Student: One isoleucine stands out in this site, offering a binder both a greasy side chain and the backbone of a strand. It belongs to our target, a bacterial STAS/SEC14 domain-containing protein.

The target sequence is: MSYTIAISENGQYIICRVIGSMTVEIGQEFAKEMDSISRANNIKRFLTDVREAPNISSIYQNYEYAYKDMIDLKLQRDIRSAILADTADATHNFLETVARNAGYDVRVFHDESAAIAWLNEEM

The starting nanobody is: QVQLQESGGGLVQPGGSLRLSCAASGLSISRAYMSWYRQAPGKERELVATTSPSGSSIQYADSVKGRFTISRDNAKNTVSLQMNSLKPEDTAVYYCNLVEVETYRGGSYWGQGTQVTVSS

The two are predicted to dock like this:
């Protein structure tokens, strides 16, 4: 199993926990599932926990993900998305940059409480 | 192991009714969002109805509002979909979906589906 998806205790955000190395293919799979749950339950805040999942995709693959794959999947653009990465893990920073440049509200965090606080802020 | 088993599908004439049931095992649905989706041949899977863990929030696709009713019975660990005034366009495989409220090991689960055919 590459990931699990749940809804938070307070019902305000969707949680995806990734197990093993992160690839753009796995990212497309859970992004599509999270988008479906988001639309069904009107939840616009995502926590993607990648503390166990360094991003092993190339610079080109991450660029293509942000500028092509997210559009092709018709993912909602009004999502507040926190990526929770291990303190020493910078492998998700490039995706954060290109996704933000593509107009998505994505931020990388290294502290779970900080990520959750940001997700719970008024939008 | 969490399992979802749908039942109640079948062949029905236009204007008829069916009641689908989804029995969950391996966890309590009292802490889960329960949904029905459907997928017709050659089409993407679409939401039909969803209900929050308490039942206080319910959503329906526009195409089924007023005809379908989702209900949950936490004591029996089941969710149901009452389908009235059925139309040929309601023909699809209907899937039960469970999304846990995260406490320790949350997850999302799907049933195997039950066929509903609305035809003369």
């Amino acid at each position: 199993m590459s990931y699990t998806i749940a809804i938070s205790e307070n019902g305000q955000y969707i949680i995806c926990r990734v197990i093993g190395s992160m690839t753009v293919e796995i990212g497309q799979e859970f992004a599509k599932e999270m988008d479906s749950i988001s639309r069904a339950n009107n939840i616009k805040r995502f926590l993607t926990d990648v503390r166990e999942a360094p991003n092993i995709s190339s610079i080109y693959q991450n660029y293509e993900y942000a500028y092509k794959d997210m559009i092709d999947l018709k993912l909602q653009r009004d999502i507040r998305s926190a990526i929770l990465a291990d303190t020493a893990d910078a492998t998700h920073n490039f995706l954060e940059t290109v996704a933000r440049n593509a107009g998505y509200d994505v931020r990388v965090f290294h502290d779970e409480s900080a990520a959750i606080a940001w997700l719970n802020e008024e939008m | 192991q969490v399992q979802l088993q749908e039942s109640g599908g079948g062949l029905v004439q236009p204007g008829g009714s069916l009641r689908l049931s989804c029995a969950a095992s391996g966890l309590s649905i009292s802490r889960a969002y329960m949904s029905w989706y459907r997928q017709a041949p050659g089409k993407e899977r679409e939401l039909v109805a969803t209900t929050s863990p308490s039942g206080s929030s319910i959503q329906y696709a526009d195409s089924v509002k007023g005809r379908f009713t989702i209900s949950r019975d936490n004591a029996k660990n089941t969710v149901s979909l009452q389908m009235n005034s059925l139309k040929p366009e309601d023909t699809a495989v209907y899937y039960c979906n469970l999304v846990e409220v995260e406490t320790y090991r949350g997850g999302s689960y799907w049933g195997q589906g039950t066929q509903v055919t609305v035809s003369s």

With each chain numbered sequentially, without an antibody scheme, how do they meet?

Tutor: All structures and outcomes here are computed, and no experiment supports them. Your isoleucine is target I7. The binder's Y33 and V99 rest against it, while E100 and E102 in the CDR3 loop form backbone hydrogen bonds with it. Binder S108 pairs similarly with target I5. Nearby, binder Y37, L47 and T50 meet the target helix carrying S36 and A40.

Student: Let's call the best binder at each point the parent sequence. What comes of giving it R31→L/Y33→F/T50→N/G107→S?

Tutor: Predicted affinity is far lower. The parent's R31 forms a salt bridge with target E9, its Y33 lies against target I7 and N41, and its T50 against target A40, while its G107 only grazes the strand. The candidate has no reliable placement, and blame cannot be divided among the replacements.

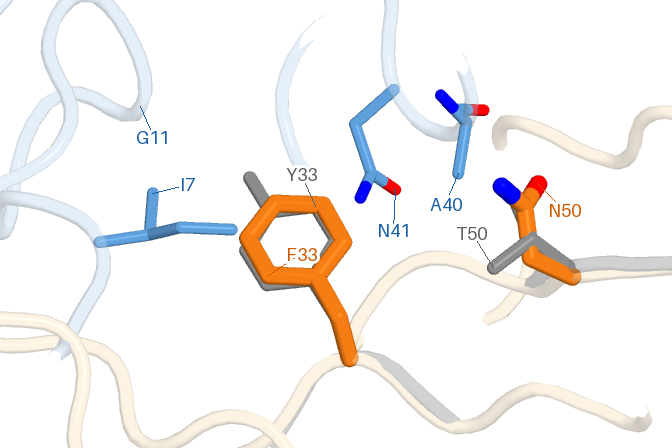
Y33→F/T50→N is overlaid on the parent's pose near target I7, G11, A40 and N41, with old side chains gray, new ones orange and target residues blue. Only one of the repeated predictions is pictured each time, with dashes for its possible hydrogen bonds; the text goes by what most predictions agree on, which may be fewer bonds.

Student: What about Y104→E, in CDR3?

Tutor: It is a far better predicted binder and becomes the parent sequence. Neither tyrosine nor glutamate touches the target steadily here, so direct contacts don't explain the gain. Elsewhere, binder E102 now packs against target R17, and binder G107 gains a backbone hydrogen bond with target I5. Perhaps the replacement helps the loop settle along the strand.

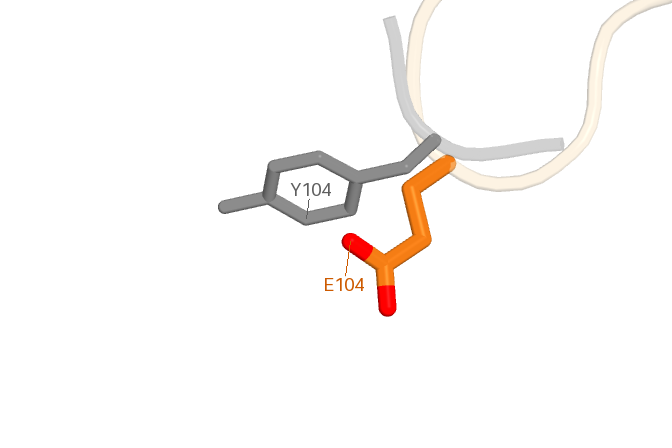
Y104→E is shown with no target residue close enough to draw.

Student: With E104 in place, how does S108→L fare?

Tutor: It scores below the parent sequence. Serine hydrogen-bonds to target E33 and pairs its backbone with target I5. Leucine leans on both residues but makes neither bond, and binder E102 loses its packing against target R17. The added hydrophobic contact apparently fails to repay those losses.

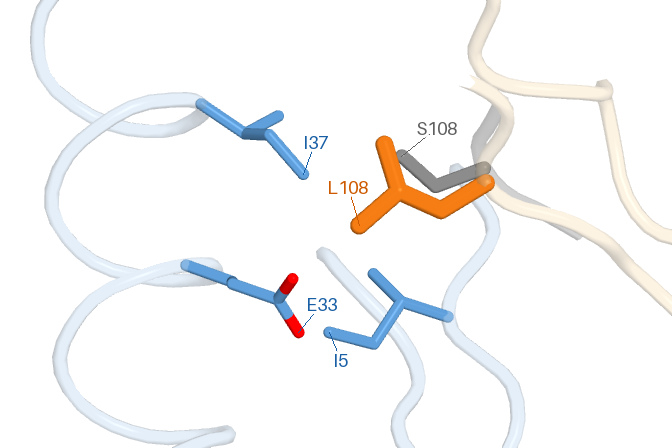
S108→L is shown beside target I5, E33 and I37.

Student: And S108→G at the same position?

Tutor: That is predicted to bind much more weakly. No dependable complex emerges. Glycine has no side chain to offer target E33, and its flexibility may loosen the backbone pairing with target I5.

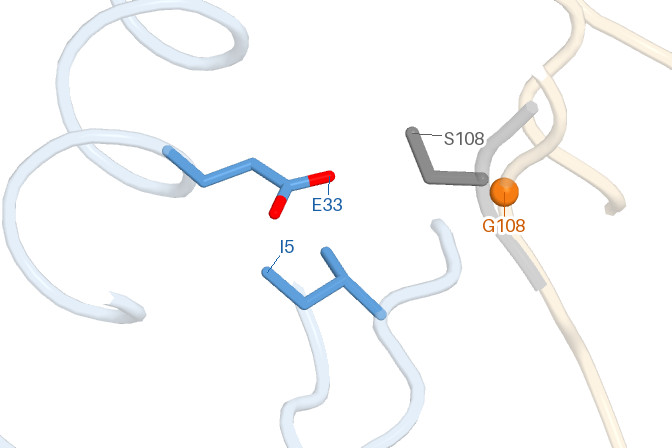
S108→G appears with target I5 and E33.

Student: Suppose the candidate carries T50→L/G106→Y/G107→I/S108→Y.

Tutor: It is a far poorer predicted binder, with no trustworthy pose. In the parent sequence, T50 in CDR2 touches target A40 and hydrogen-bonds to target N41, something a leucine side chain cannot do. Three small CDR3 residues along the target strand also become bulky, so crowding is plausible, though no single cause is isolated.

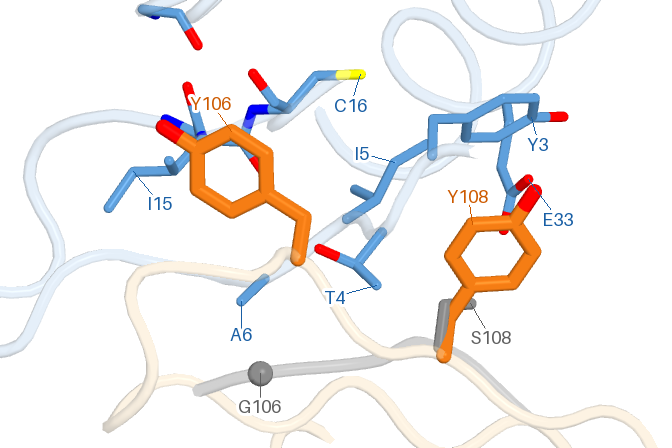
G106→Y/S108→Y is laid onto the parent's pose near target Y3, T4, I5, A6 and E33.

Student: How does Y33→A/V101→L/E102→D/G106→N compare?

Tutor: It scores far below the parent, and its position on the target is uncertain. Alanine removes the ring that covers target I7. Aspartate keeps the charge of binder E102 but has less reach toward target R17. Either could matter, as could enlarging binder V101, which touches target E9, or binder G106 beside the strand.

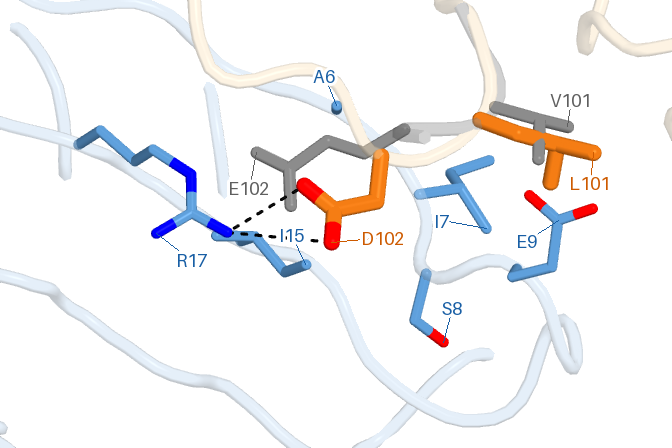
E102→D/V101→L is shown among target A6, I7, E9, I15 and R17.

Student: What happens with R31→I/T50→I/E102→I/G107→Y?

Tutor: The set is predicted to be strongly deleterious. It removes the charges that pair with target E9 and R17, takes away a hydroxyl beside the helix, and puts a ring where glycine bonds to target I5. Without a credible pose, these remain possible causes.

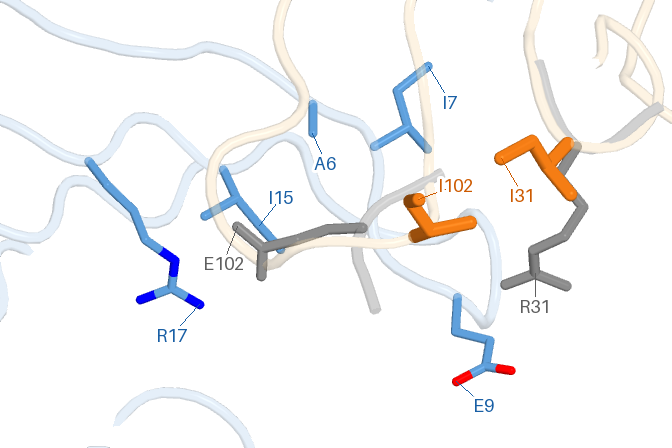
E102→I/R31→I is superimposed on the parent's pose by target E9, I15 and R17.

Student: What does G107→V do alone?

Tutor: Predicted affinity is much lower, and the binding arrangement is unresolved. The parent's glycine pairs its backbone with target I5. Valine branches right next to the backbone, which may hinder the shape that pairing needs.

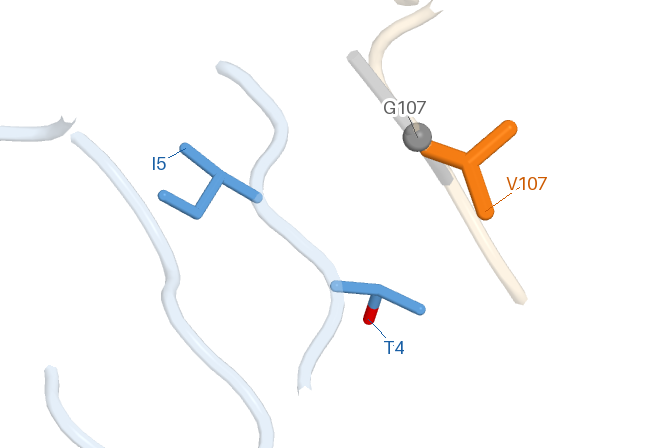
G107→V is drawn next to target T4 and I5.

Student: And G107→I?

Tutor: This candidate also scores far below the parent sequence, again without a convincing pose. Isoleucine shares valine's branching at the beta carbon, and neither side chain can hydrogen-bond. That chemistry seems ill suited to the spot beside target I5.

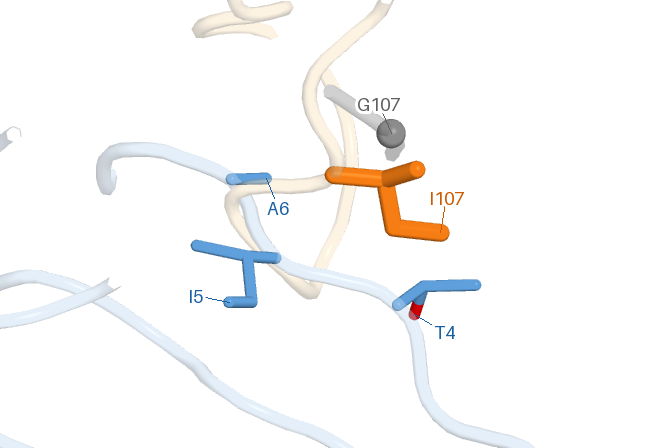
G107→I is overlaid on the parent's pose beside target T4, I5 and A6.

Student: Where does V99→L/E100→Y/E102→G/G106→E land?

Tutor: It is predicted to bind far more weakly. Binder V99 normally nestles among target A6, I7 and I37, between strand and helix, while binder E100 and E102 hold the backbone of target I7. Reshaping this stretch and putting a charge at binder position 106 may disrupt the fit, but the new contacts cannot be read reliably.

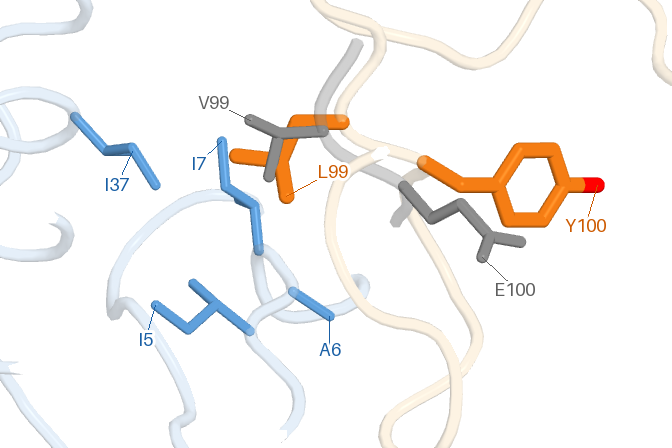
V99→L/E100→Y appears with target I5, A6, I7 and I37.

Student: What is the result of G106→N by itself?

Tutor: A much poorer predicted binder. Glycine only brushes target T4, I5 and A6, whereas asparagine packs against that alanine. However, binder S108 loses its backbone bond to target I5, and binder E102 its packing on target R17. I infer that a side chain here displaces the loop, so a residue with little contact can still matter.

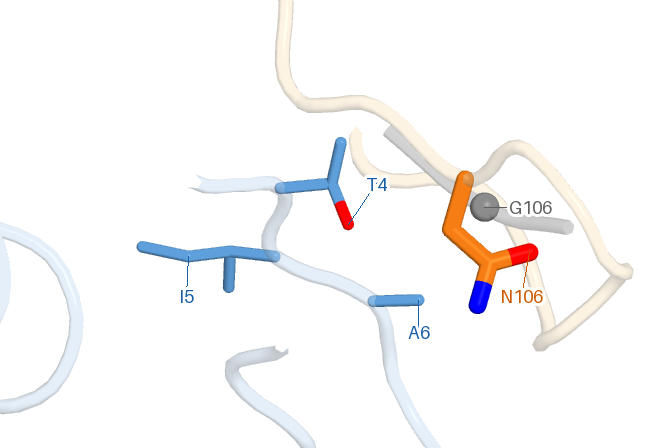
G106→N is shown alongside target T4, I5 and A6.

Student: How about E102→I as a single replacement?

Tutor: It is predicted to be highly deleterious, and no settled pose results. Glutamate lies across target A6, I15 and R17, bonds to the backbone of target I7, and forms a salt bridge with that arginine. Isoleucine offers hydrophobic surface but no charge, suggesting that the ion pair is important.

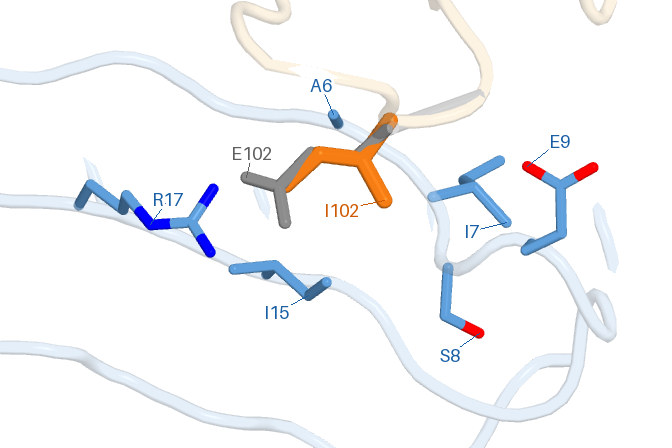
E102→I is drawn with target A6, I7, I15 and R17.

Student: What do the predictions say about G107→N?

Tutor: Predicted affinity is higher, and N107 joins E104 in the parent sequence. Asparagine packs against target T4 and hydrogen-bonds to the backbone of target I5, although binder E102 gives up packing on target A6 and R17. So there is room for a side chain. Unlike valine and isoleucine, asparagine is polar and unbranched at the beta carbon, which may suit an exposed strand backbone.

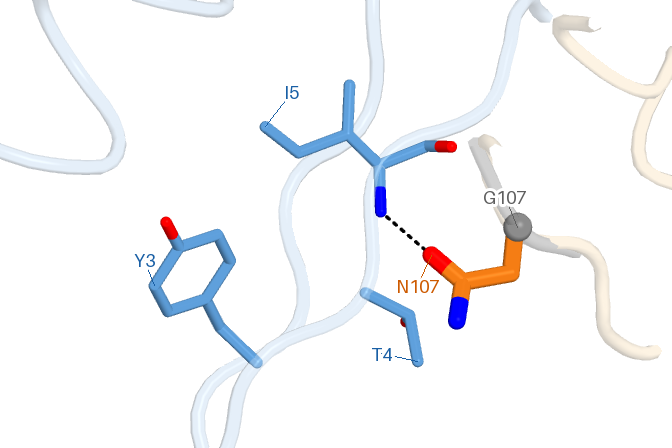
G107→N appears beside target Y3, T4 and I5.

Student: Over in CDR1, what follows from Y33→L?

Tutor: The candidate scores far below its new parent and cannot be placed with confidence. Tyrosine rests against target I7 and N41. Leucine is hydrophobic too, but probably lacks the reach and flat surface to span both.

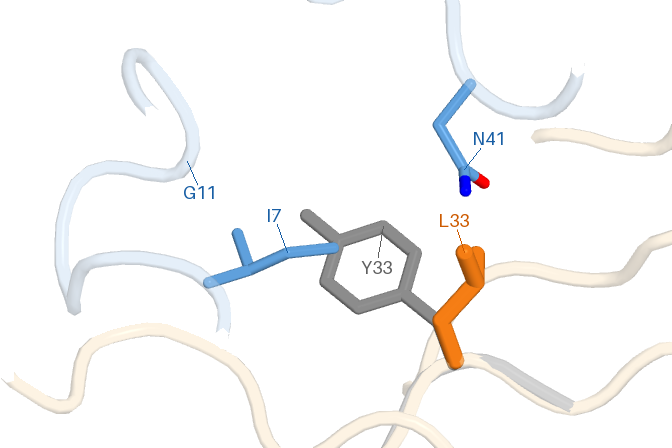
Y33→L is laid onto the parent's pose near target I7, G11 and N41.

Student: And the combination Y33→H/V99→L/T103→Y/S108→L?

Tutor: Predicted affinity is far lower, with no clear binding mode. Both binder side chains that pack on target I7 change, the serine bonded to target E33 goes, and a threonine that skims target E9 becomes bulky. S108→L is already predicted to be deleterious alone in an earlier parent, but its share here is unknown.

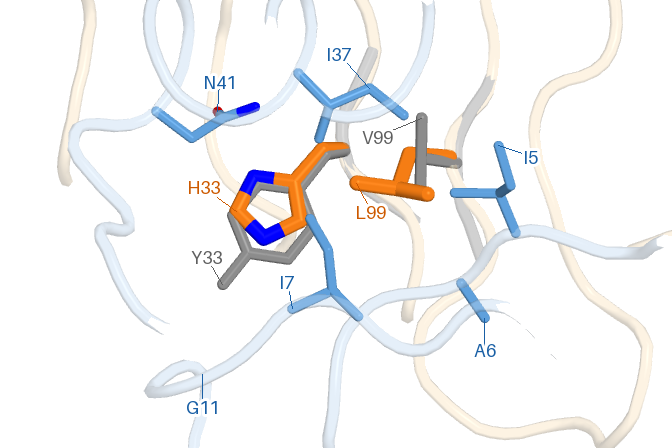
V99→L/Y33→H is superimposed on the parent's pose by target A6, I7, I37 and N41.

Student: What if the only replacement is G106→E?

Tutor: It is a far poorer predicted binder, and no well-defined complex forms. Glutamate brings bulk and charge to a spot where glycine just skims target T4, I5 and A6. Since neutral asparagine also fares badly here, the likelier problem is that the loop needs glycine's small size or backbone freedom.

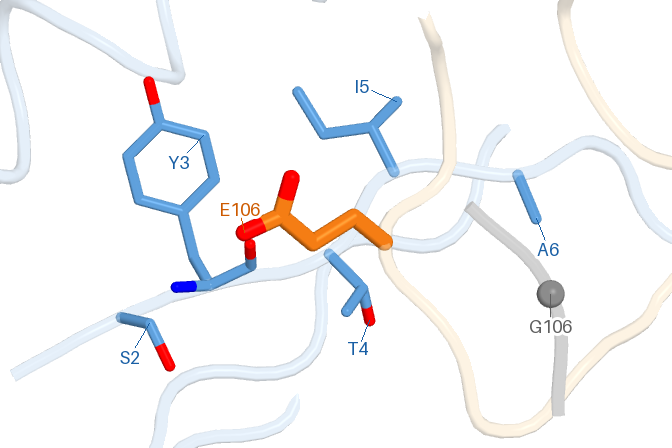
G106→E is overlaid on the parent's pose beside target Y3, T4, I5 and A6.

Student: How does R31→L do on its own?

Tutor: It is predicted to bind much more weakly, and its pose is unreliable. Leucine cannot reproduce the salt bridge between this CDR1 arginine and target E9, so that charge pair likely helps anchor the nanobody.

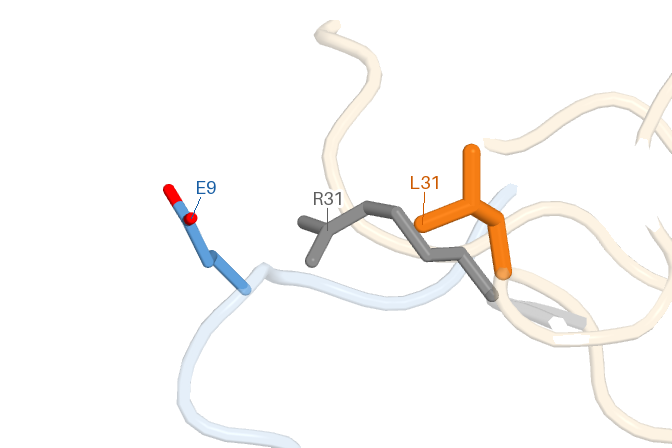
R31→L is laid onto the parent's pose next to target E9.

Student: Where does S28→T/T50→S/S52→N/S108→F stand?

Tutor: It scores above the parent sequence, and all four replacements are kept. Binder F108 gives up serine's hydrogen bond to target E33 but lies against target Y3, I5 and E33. Unlike leucine, it also preserves the backbone pairing with target I5. Binder S50 still touches target A40 and bonds to its backbone, in place of threonine's bond to target N41. Binder positions 28 and 52 make no lasting contact before or after. The ring's added packing is a plausible source of the gain, but no candidate isolates it.

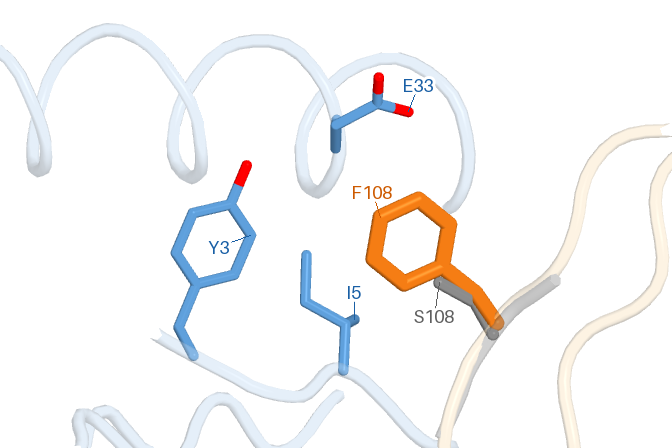
S108→F is shown with target Y3, I5 and E33.

Student: Which design is best overall?

Tutor: That one, which carries S28→T/T50→S/S52→N/Y104→E/G107→N/S108→F. It is a far better predicted binder than the starting nanobody, and its interface is modelled with confidence.

Its sequence is: QVQLQESGGGLVQPGGSLRLSCAASGLTISRAYMSWYRQAPGKERELVASTNPSGSSIQYADSVKGRFTISRDNAKNTVSLQMNSLKPEDTAVYYCNLVEVETERGNFYWGQGTQVTVSS

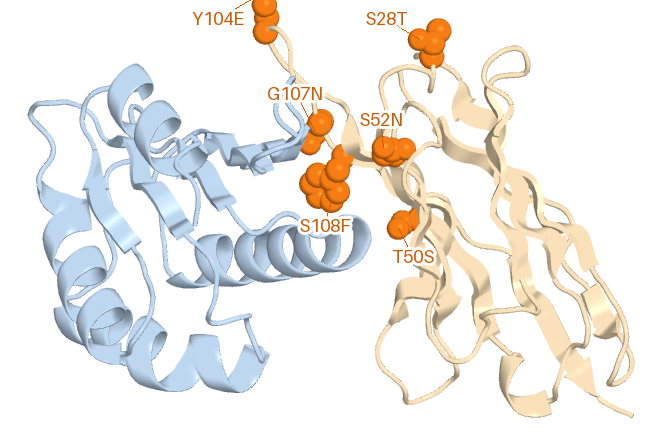
The whole final complex is shown with the target pale blue, the binder pale orange, and side chains that differ from the start as orange spheres.

Student: So what does this target want from a binder?

Tutor: The predictions favor a CDR3 that runs along the target strand, with binder positions 100 and 102 bonded to the backbone of target I7, and 107 and 108 to that of target I5. They favor keeping two salt bridges, binder R31 with target E9 and binder E102 with target R17. Binder Y33 and V99 cover target I7, and a small hydroxyl residue at binder position 50 meets the helix, though positions 99 and 50 are never varied alone.

Within the binder's loop, the preferred residues are glutamate over tyrosine at 104, glycine at 106 and asparagine at 107. At 108, serine or, in the final combination, phenylalanine keeps the backbone pairing. The predictions argue against swapping either salt bridge for a hydrophobic residue, putting leucine at 33, adding a side chain at 106, using beta-branched hydrophobic residues at 107, or placing glycine or leucine at 108. Extra packing appears to pay only when the hydrogen bonds along the strand survive.